Biochemist: The target is an ABC transporter ATP-binding protein from Actinomycetes, possibly just one domain of it: MLELSAVRFSYGALRVVNDVDLSVAKGSIHGLIGPNGAGKTTCIDLVSGRRRPQGGVITYDGTDVTKKSVTWRRRAGISRSFQRISVFPQLTVADQIDLAARAVNEPDVDEIVATMGLGGTLRSRCSDISYGEQRRVDIALALLGGPPLVLLDEPAAGLSHDESIQLADHLAEIVAARHTTVLLVEHHLEVVFRICERLTVLEQGAVIADGVPDEVRRDPRVVEAYLGKDAA

The starting design is a 76-residue minibinder: SLAEALKKMAEELKKDPEIREEYSEVIDDLLEMVDSGEFESLLKVRGDYYAFNVSGFILSFSYDPETDEVKLVAIR

Modelled complex:
């Protein structure tokens, strides 16, 4: 579905992404993890088209998109959620979902409501539900219209441990039901080890590990560089 | 008019460095659609709330016809 081949990007003299190779299988949840400052968000920016790589190739569904615009990639089905929650606080959850669903001609709102665990919130105003529930609403909105590839940048940020696990389980359920491809940037390692099929680990802009969660979890380079420092 | 209010909103958004950096192409497409009269994807959803599909991005906003003002709530 998505391939980065030797992708490079620098802010002036600061190399942030250093010949990154990344392969995301169709219909999978792929985790992109690493310490703060490792280049994760910049990789998301490069895939969405917000940043143009200075080297390498980005391929989406067999098409070279390296020089395609943000709007071209969005029309081709690359969707990105925001880090912060963006809802109409005075609307009910039901109204918020209906607004977005009509805008993209979503045929099955009930599926998203059920799988994201939002049924009990529908009559509540968006301002009156928990932060974790608001986060699930935001992710549900990003999935409307069935985009083939969804980019999620730290969706569990600011959630408790239990809320993060709940979010992860709901996300895995809806992505499986819709066969959505997801590139998941997360700092919260329990989420990625729980739901991702493969992980790519960045350190200082370079890939240091790539594999299934059990292999990555036991990799001494990953444990030393990342899990021992940020396993909160 | 809504069209004039949308143009004013778009010009103000171009002045915001964060918005300009991430969404400049969406804002340019919005201006082109308004200038050409392309409002087929514009939905009035509830009260003064609207959704507008601009090149695959959903712009959600409120419009006050008395003040002729648009307030952008989200680009999604």
């Amino acid at each position: 579905m998505l391939e980065l081949s030797a992708v490079r990007f620098s802010y002036g003299a600061l190399r942030v992404v250093n010949d990154v190779d990344l392969s995301v299988a169709k219909g999978s949840i792929h985790g992109l993890i690493g310490p703060n400052g490792a280049g994760k968000t910049t990789c998301i920016d490069l895939v969405s088209g917000r940043r143009r790589p200075q080297g390498g190739v980005i391929t989406y569904d067999g098409t070279d998109v390296t020089k395609k615009s943000v709007t071209w990639r969005r029309r081709a089905g690359i969707s990105r959620s925001f880090q912060r929650i963006s809802v109409f606080p005075q609307l009910t959850v039901a109204d918020q979902i209906d607004l977005a669903a009509r805008a993209v001609n979503e045929p099955d709102v009930d599926e998203i409501v059920a799988t994201m665990g939002l049924g009990g919130t529908l009559r509540s105003r968006c301002s009156d539900i928990s932060y974790g529930e608001q986060r699930r609403v935001d992710i549900a909105l990003a999935l409307l219209g069935g985009p083939p590839l969804v980019l999620l940048d730290e969706p569990a940020a600011g959630l408790s441990h239990d809320e993060s696990i709940q979010l992860a389980d709901h996300l895995a359920e809806i992505v499986a039901a819709r066969h959505t491809t997801v590139l998941l940037v997360e700092h919260h390692l329990e989420v990625v080890f729980r739901i991702c099929e493969r992980l790519t680990v960045l350190e200082q802009g370079a890939v240091i590990a790539d594999g299934v969660p059990d292999e990555v979890r036991r990799d001494p380079r990953v444990v030393e560089a990342y899990l021992g420092k940020d396993a909160a | 008019s809504l069209a004039e209010a949308l143009k004013k909103m778009a010009e103000e958004l171009k002045k915001d460095p964060e918005i300009r950096e991430e969404y400049s192409e969406v804002i340019d497409d919005l201006l082109e659609m308004v200038d050409s009269g392309e409002f087929e994807s514009l939905l009035k959803v509830r009260g003064d709330y609207y959704a507008f599909n601009v090149s695959g991005f959903i712009l959600s906003f409120s419009y006050d016809p008395e003040t002729d003002e648009v307030k952008l709530v989200a680009i999604r």

How does it sit?

Structural biologist: All structures and outcomes here are computed, with none measured at the bench. The binder's second helix faces the target's Arg50, Arg51, Phe82 and residues 69 to 71. Its strands cover the target's Phe88, Leu99 and neighbors, while its terminal Arg76 forms a salt bridge with target Asp138. Each variant is compared with the reference, the best design so far.

Biochemist: What does D29E/L31K/R46P do?

Structural biologist: It ranks about level, so the starting design remains the reference. In the binder's second helix, the longer Glu29 reaches a salt bridge with target Arg75, while position 31 makes no lasting contact before or after. In the first strand, Pro46 gives up the arginine's salt bridge to target Asp95. These effects may cancel, or each may be small.

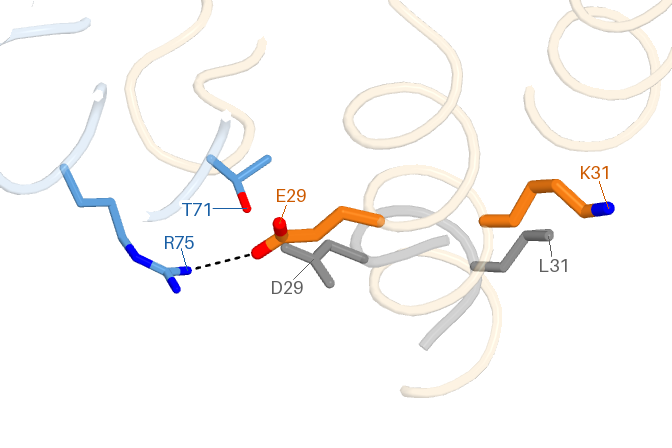
D29E/L31K is shown with target Thr71 and Arg75, with old side chains in gray, new ones in orange and target residues in blue. In every panel, a dashed line is a polar contact in that particular model; some don't hold up in repeat predictions, and the text doesn't count them.

Biochemist: And E25H/V26L/I58M?

Structural biologist: That variant is predicted to bind worse and is dropped. In the reference, binder Glu25 hydrogen-bonds to the backbone of target Val70 and Thr71, Val26 grazes Thr71, and Ile58 in the third strand rests against target Ala103 and Val104. The variant cannot be placed reliably, so there are no new contacts to explain the loss.

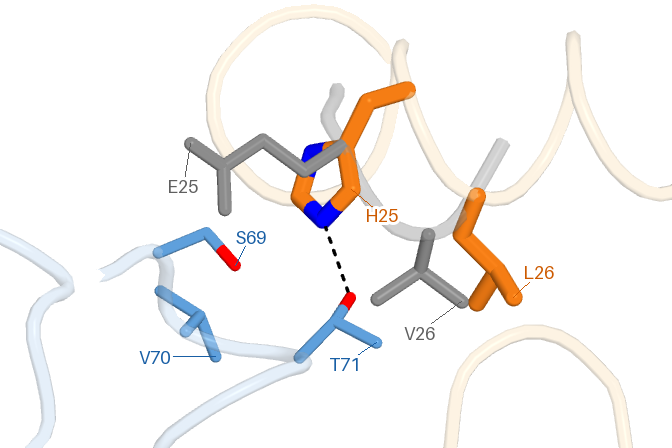
E25H/V26L appears beside target Ser69, Val70 and Thr71.

Biochemist: How does Y23M/I75D fare?

Structural biologist: It ranks lower and is set aside. Binder Tyr23, in the second helix, lies against target Phe82, which Ile75 in the fourth strand also brushes. A charge beside that greasy ring could be costly, but the variant's placement is uncertain and neither substitution is isolated.

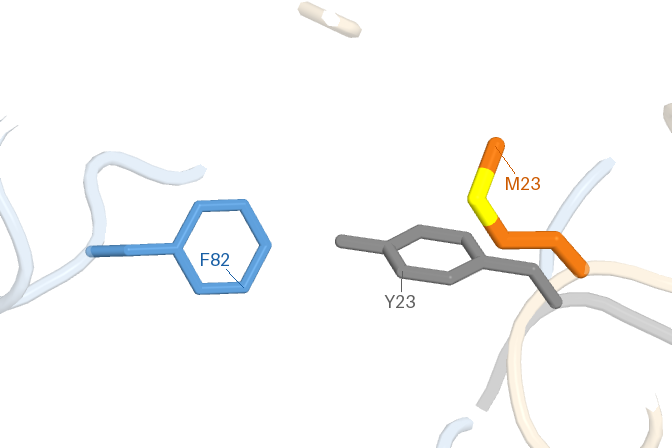
Y23M is drawn with target Phe82.

Biochemist: What about Y23A/L43I/Y49H?

Structural biologist: Predicted binding is essentially unchanged, and the reference stays. Binder Ala23 still touches target Phe82, as Glu22 and Phe57 now do too. In the first strand, Ile43 keeps contact with target Arg102 and trades Ala103 for Leu99. In the second, His49 loses the tyrosine's hydrogen bond to target Gln90 but lies against Phe88 and Leu91, so another ring may be an adequate substitute.

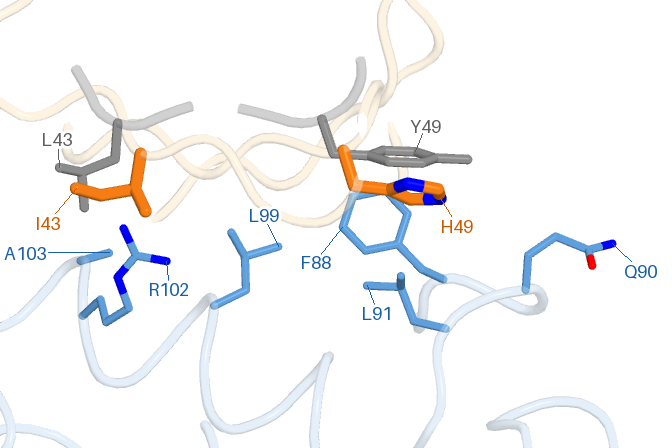
Y49H/L43I is shown among target Phe88, Gln90, Leu91, Leu99, Arg102 and Ala103.

Biochemist: What happens with L43V?

Structural biologist: This substitution is predicted to strengthen binding, and the variant becomes the reference. Valine touches the same target residues as leucine, Arg102 and Ala103, while the neighboring binder Lys44 gains a hydrogen bond to Arg102 through its backbone. Valine is smaller and well suited to strands, so it plausibly lets this one settle closer.

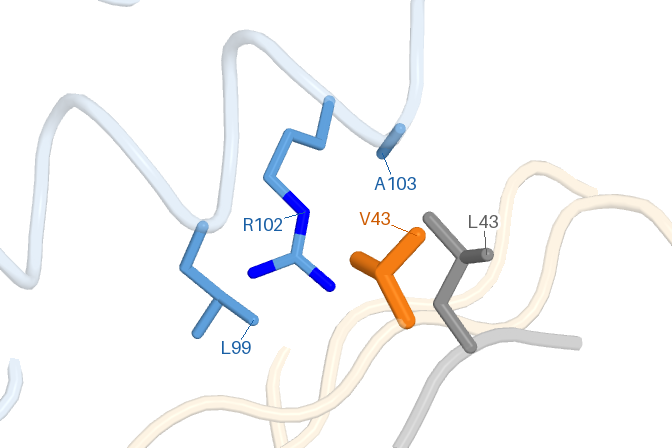
L43V appears with target Leu99, Arg102 and Ala103.

Biochemist: And R46P by itself?

Structural biologist: It ranks higher and is carried forward. The binder loses its salt bridge to target Asp95, and the proline only skims Leu91. Elsewhere, binder Val73 gains contact with target Ser86, while Glu25 loses its hydrogen bonds to the target backbone. The contacts don't explain the gain, though proline might usefully stiffen this part of the binder.

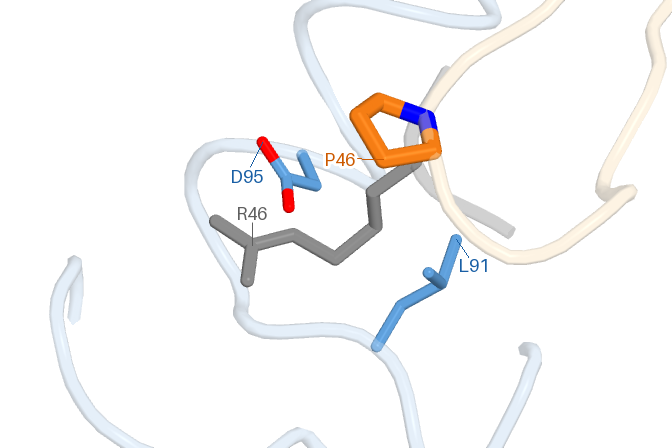
R46P is drawn beside target Leu91 and Asp95.

Biochemist: Where does F57S land?

Structural biologist: It is predicted to bind far worse and is discarded. Binder Phe57, in the third strand, nestles against Val70, Thr71 and Arg74 of a target helix, and serine hardly reaches that surface. The backbones of binder Gly56 and Arg76 also lose their hydrogen bonds to target Arg74. I infer that the large ring both buries nonpolar surface and holds the nearby backbone in position.

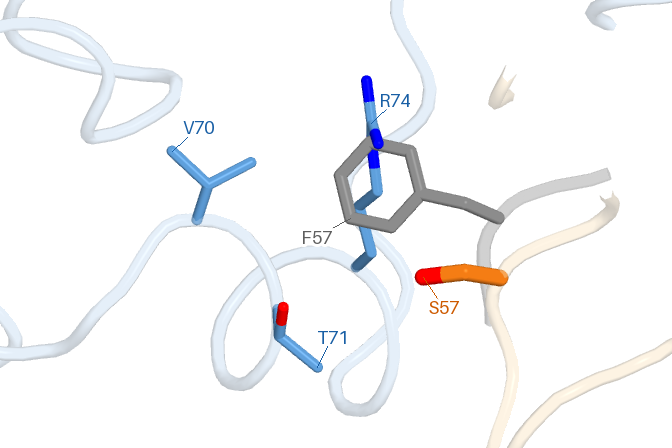
F57S is shown against target Val70, Thr71 and Arg74.

Biochemist: What does Y49N do?

Structural biologist: It ranks far lower, so the reference keeps its tyrosine. That ring lies against target Phe88 and Leu91 and hydrogen-bonds to Gln90, whereas asparagine makes only glancing contacts. Binder Val45 and Val73 lose contacts too. Since histidine is tolerated in the earlier combination, the ring probably matters more than the hydroxyl.

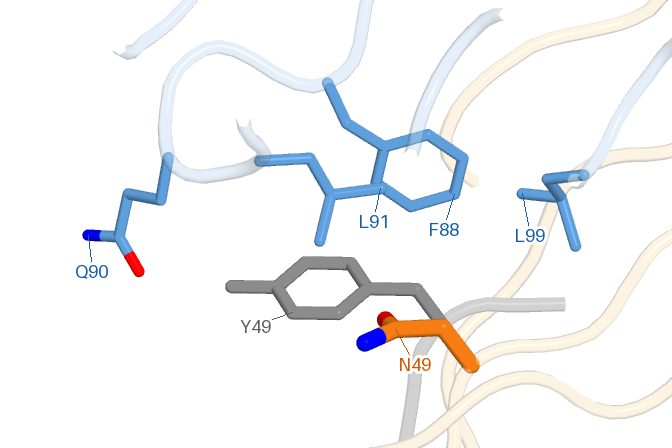
Y49N appears among target Phe88, Gln90, Leu91 and Leu99.

Biochemist: How about E22A/V45G?

Structural biologist: The pair is predicted to bind better and becomes the reference. In the second helix, binder Ala22 still touches target Arg50 but lacks the glutamate's salt bridges to Arg50 and Arg80. In the first strand, Gly45 gives up the valine's close contact with target Leu91 and Leu99, while Pro46 comes to rest on Asp95. Glycine may let the strand adjust, but this variant alone can't assign the credit.

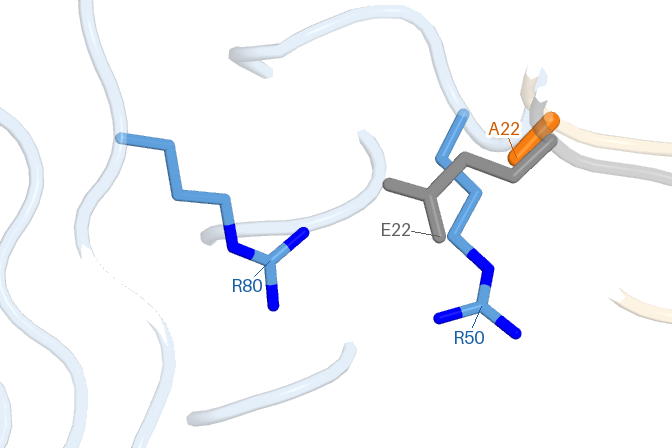
E22A is drawn with target Arg50 and Arg80.

Biochemist: What is the effect of E25Q?

Structural biologist: Its rank barely moves, and Glu25 stays. The binder's glutamate hydrogen-bonds to target Ser69 and Thr71 in this reference. Glutamine loses those bonds but still leans on Thr71, suggesting that neither they nor the charge are essential.

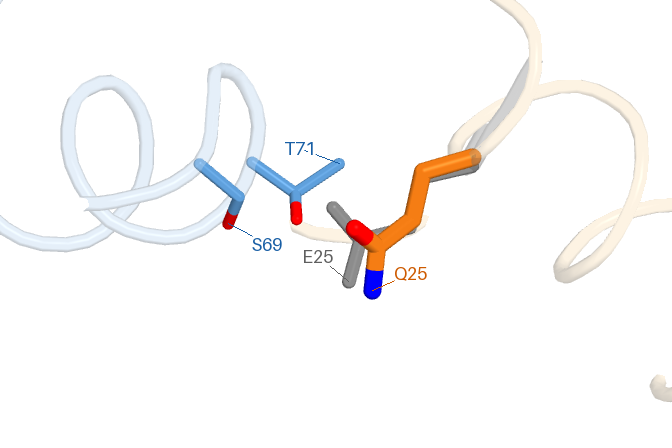
E25Q is shown beside target Ser69 and Thr71.

Biochemist: And A22E, putting the glutamate back?

Structural biologist: It is predicted to bind about equally well, so Ala22 is retained. The salt bridges to target Arg50 and Arg80 return, and binder Glu21 gains one to Arg50. They seem to add little, perhaps because such charges are already well satisfied by water. This also points to V45G as the source of the earlier pair's gain.

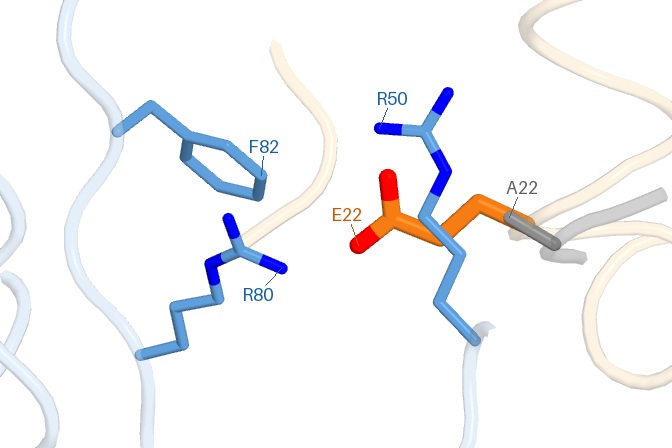
A22E appears with target Arg50, Arg80 and Phe82.

Biochemist: What comes of Y50L/F57E/I75A?

Structural biologist: Together they are predicted to weaken binding greatly, and none is kept. In the reference, binder Tyr50 in the second strand and Ile75 touch the target only lightly, while Phe57 covers target Val70, Thr71 and Arg74. No dependable arrangement emerges for the variant. Given the serine result, losing Phe57 is the leading suspect, though the others may contribute.

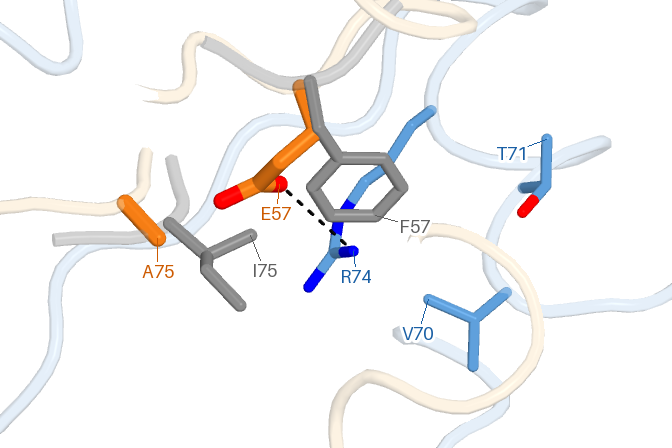
F57E/I75A is drawn with target Val70, Thr71 and Arg74.

Biochemist: How does K8R/E21D/S60T compare?

Structural biologist: It ranks higher and takes over as the reference. Binder position 8, in the first helix, has no persistent target contact either way. In the second helix, Asp21 forms salt bridges with target Arg50 and Arg51, where glutamate pairs only with Arg51. In the third strand, Thr60 leaves target Phe88 and just brushes Leu99. Binder Ile19 also gains contact with target Ile85, so the interface seems to shift, and no single substitution can claim the gain.

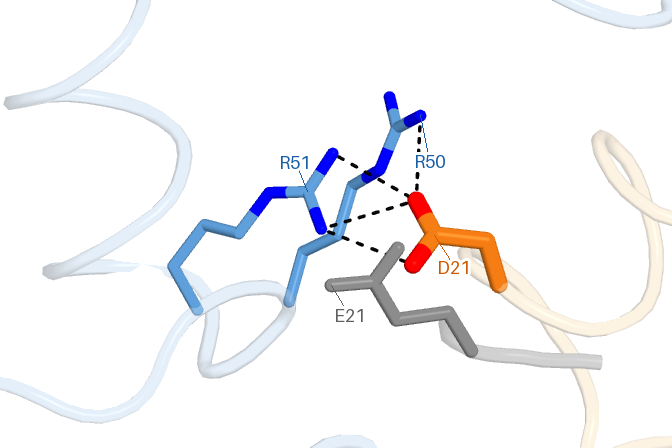
E21D is shown with target Arg50 and Arg51.

Biochemist: What about E25Q/V73A/R76L?

Structural biologist: That combination is predicted to bind worse and isn't adopted. Binder Gln25 hydrogen-bonds to target Ser69 and Thr71, and this substitution alone is neutral on an earlier reference. In the fourth strand, Ala73 touches target Phe88 but loses the valine's backbone pairing with Val87. Leu76 still meets target Leu141 but loses the arginine's salt bridge to Asp138 and its hydrogen bonds to Ser86 and Arg74. Either of these last two substitutions could be responsible.

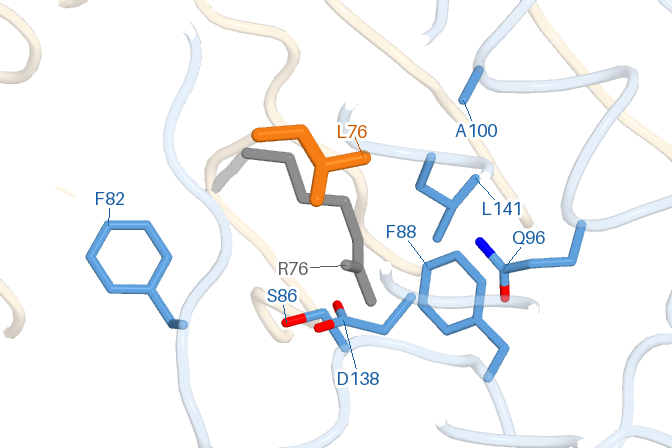
R76L appears with nearby target residues, including Phe82, Ser86, Asp138 and Leu141.

Biochemist: And R20S/D29E/T60V?

Structural biologist: It ranks lower, leaving the reference in place. Binder position 20, in the second helix, has no stable target contact in either form. Glu29 keeps the salt bridge to target Arg75 and adds a hydrogen bond to Thr71, while Val60 meets target Phe88. However, binder Val73 loses its backbone pairing with target Val87, and Tyr49 its hydrogen bond to the Gln90 backbone. The local gains may come at the expense of the sheet's fit, though the cause isn't isolated.

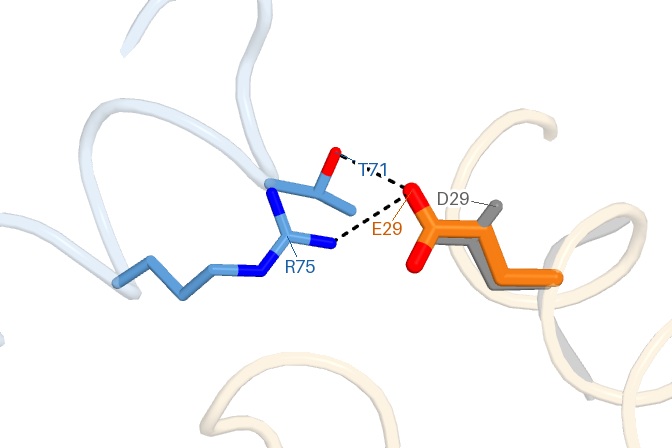
D29E is drawn beside target Thr71 and Arg75.

Biochemist: What does Y23D do?

Structural biologist: It is predicted to weaken binding and is not kept. Binder Tyr23 covers target Phe82 and Ile85, whereas aspartate pairs with Arg50 instead. Binder Ile19 also loses Ile85, and Asp21 loses its salt bridge to target Arg51. Alanine is tolerated here in an earlier combination, so the trouble may be a charge beside a nonpolar patch as much as the missing ring.

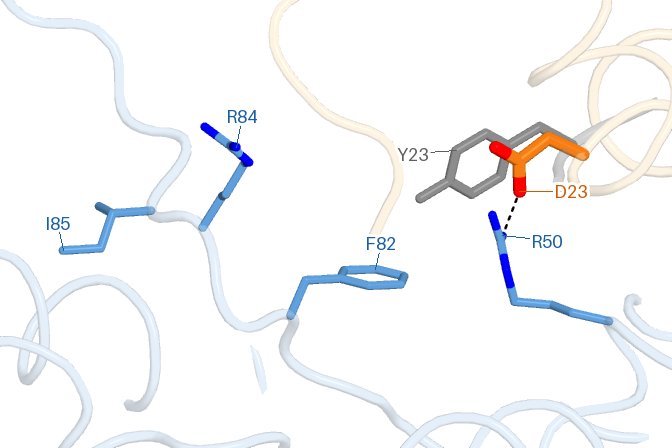
Y23D is shown among target Arg50, Phe82, Arg84 and Ile85.

Biochemist: Which design is best overall?

Structural biologist: The one carrying K8R/E21D/E22A/L43V/V45G/R46P/S60T, which ranks far higher than the start and has a confidently predicted interface. Its sequence is: SLAEALKRMAEELKKDPEIRDAYSEVIDDLLEMVDSGEFESLVKGPGDYYAFNVSGFILTFSYDPETDEVKLVAIR

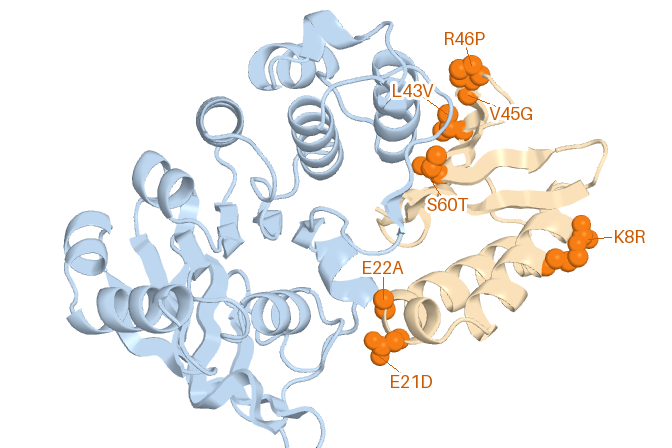
The whole final complex is shown with the target in pale blue, the binder in pale orange and side chains that differ from the start as orange spheres.

Biochemist: So what does this target want from a binder?

Structural biologist: The predictions most clearly favor aromatic rings at binder positions 57 and 49: phenylalanine against target Val70, Thr71 and Arg74, and tyrosine along the target loop around Gln90 and Leu91. They also favor an uncharged side chain such as Tyr23 over target Phe82 and Ile85, and a compact first strand with Val43, Gly45 and Pro46 near target Asp95, Leu99 and Arg102.

With less certainty, they support keeping binder Val73 and Ile75, whose backbones pair with target Val87 and Ile85, along with Arg76 facing target Asp138 and an acidic residue at position 21 facing target Arg50 and Arg51. Binder positions 22 and 25 appear not to need their charge.

They argue against small polar replacements at 49 or 57 and against aspartate at 23. An added salt bridge is no guarantee of better predicted binding, especially if it costs nonpolar contact or backbone pairing.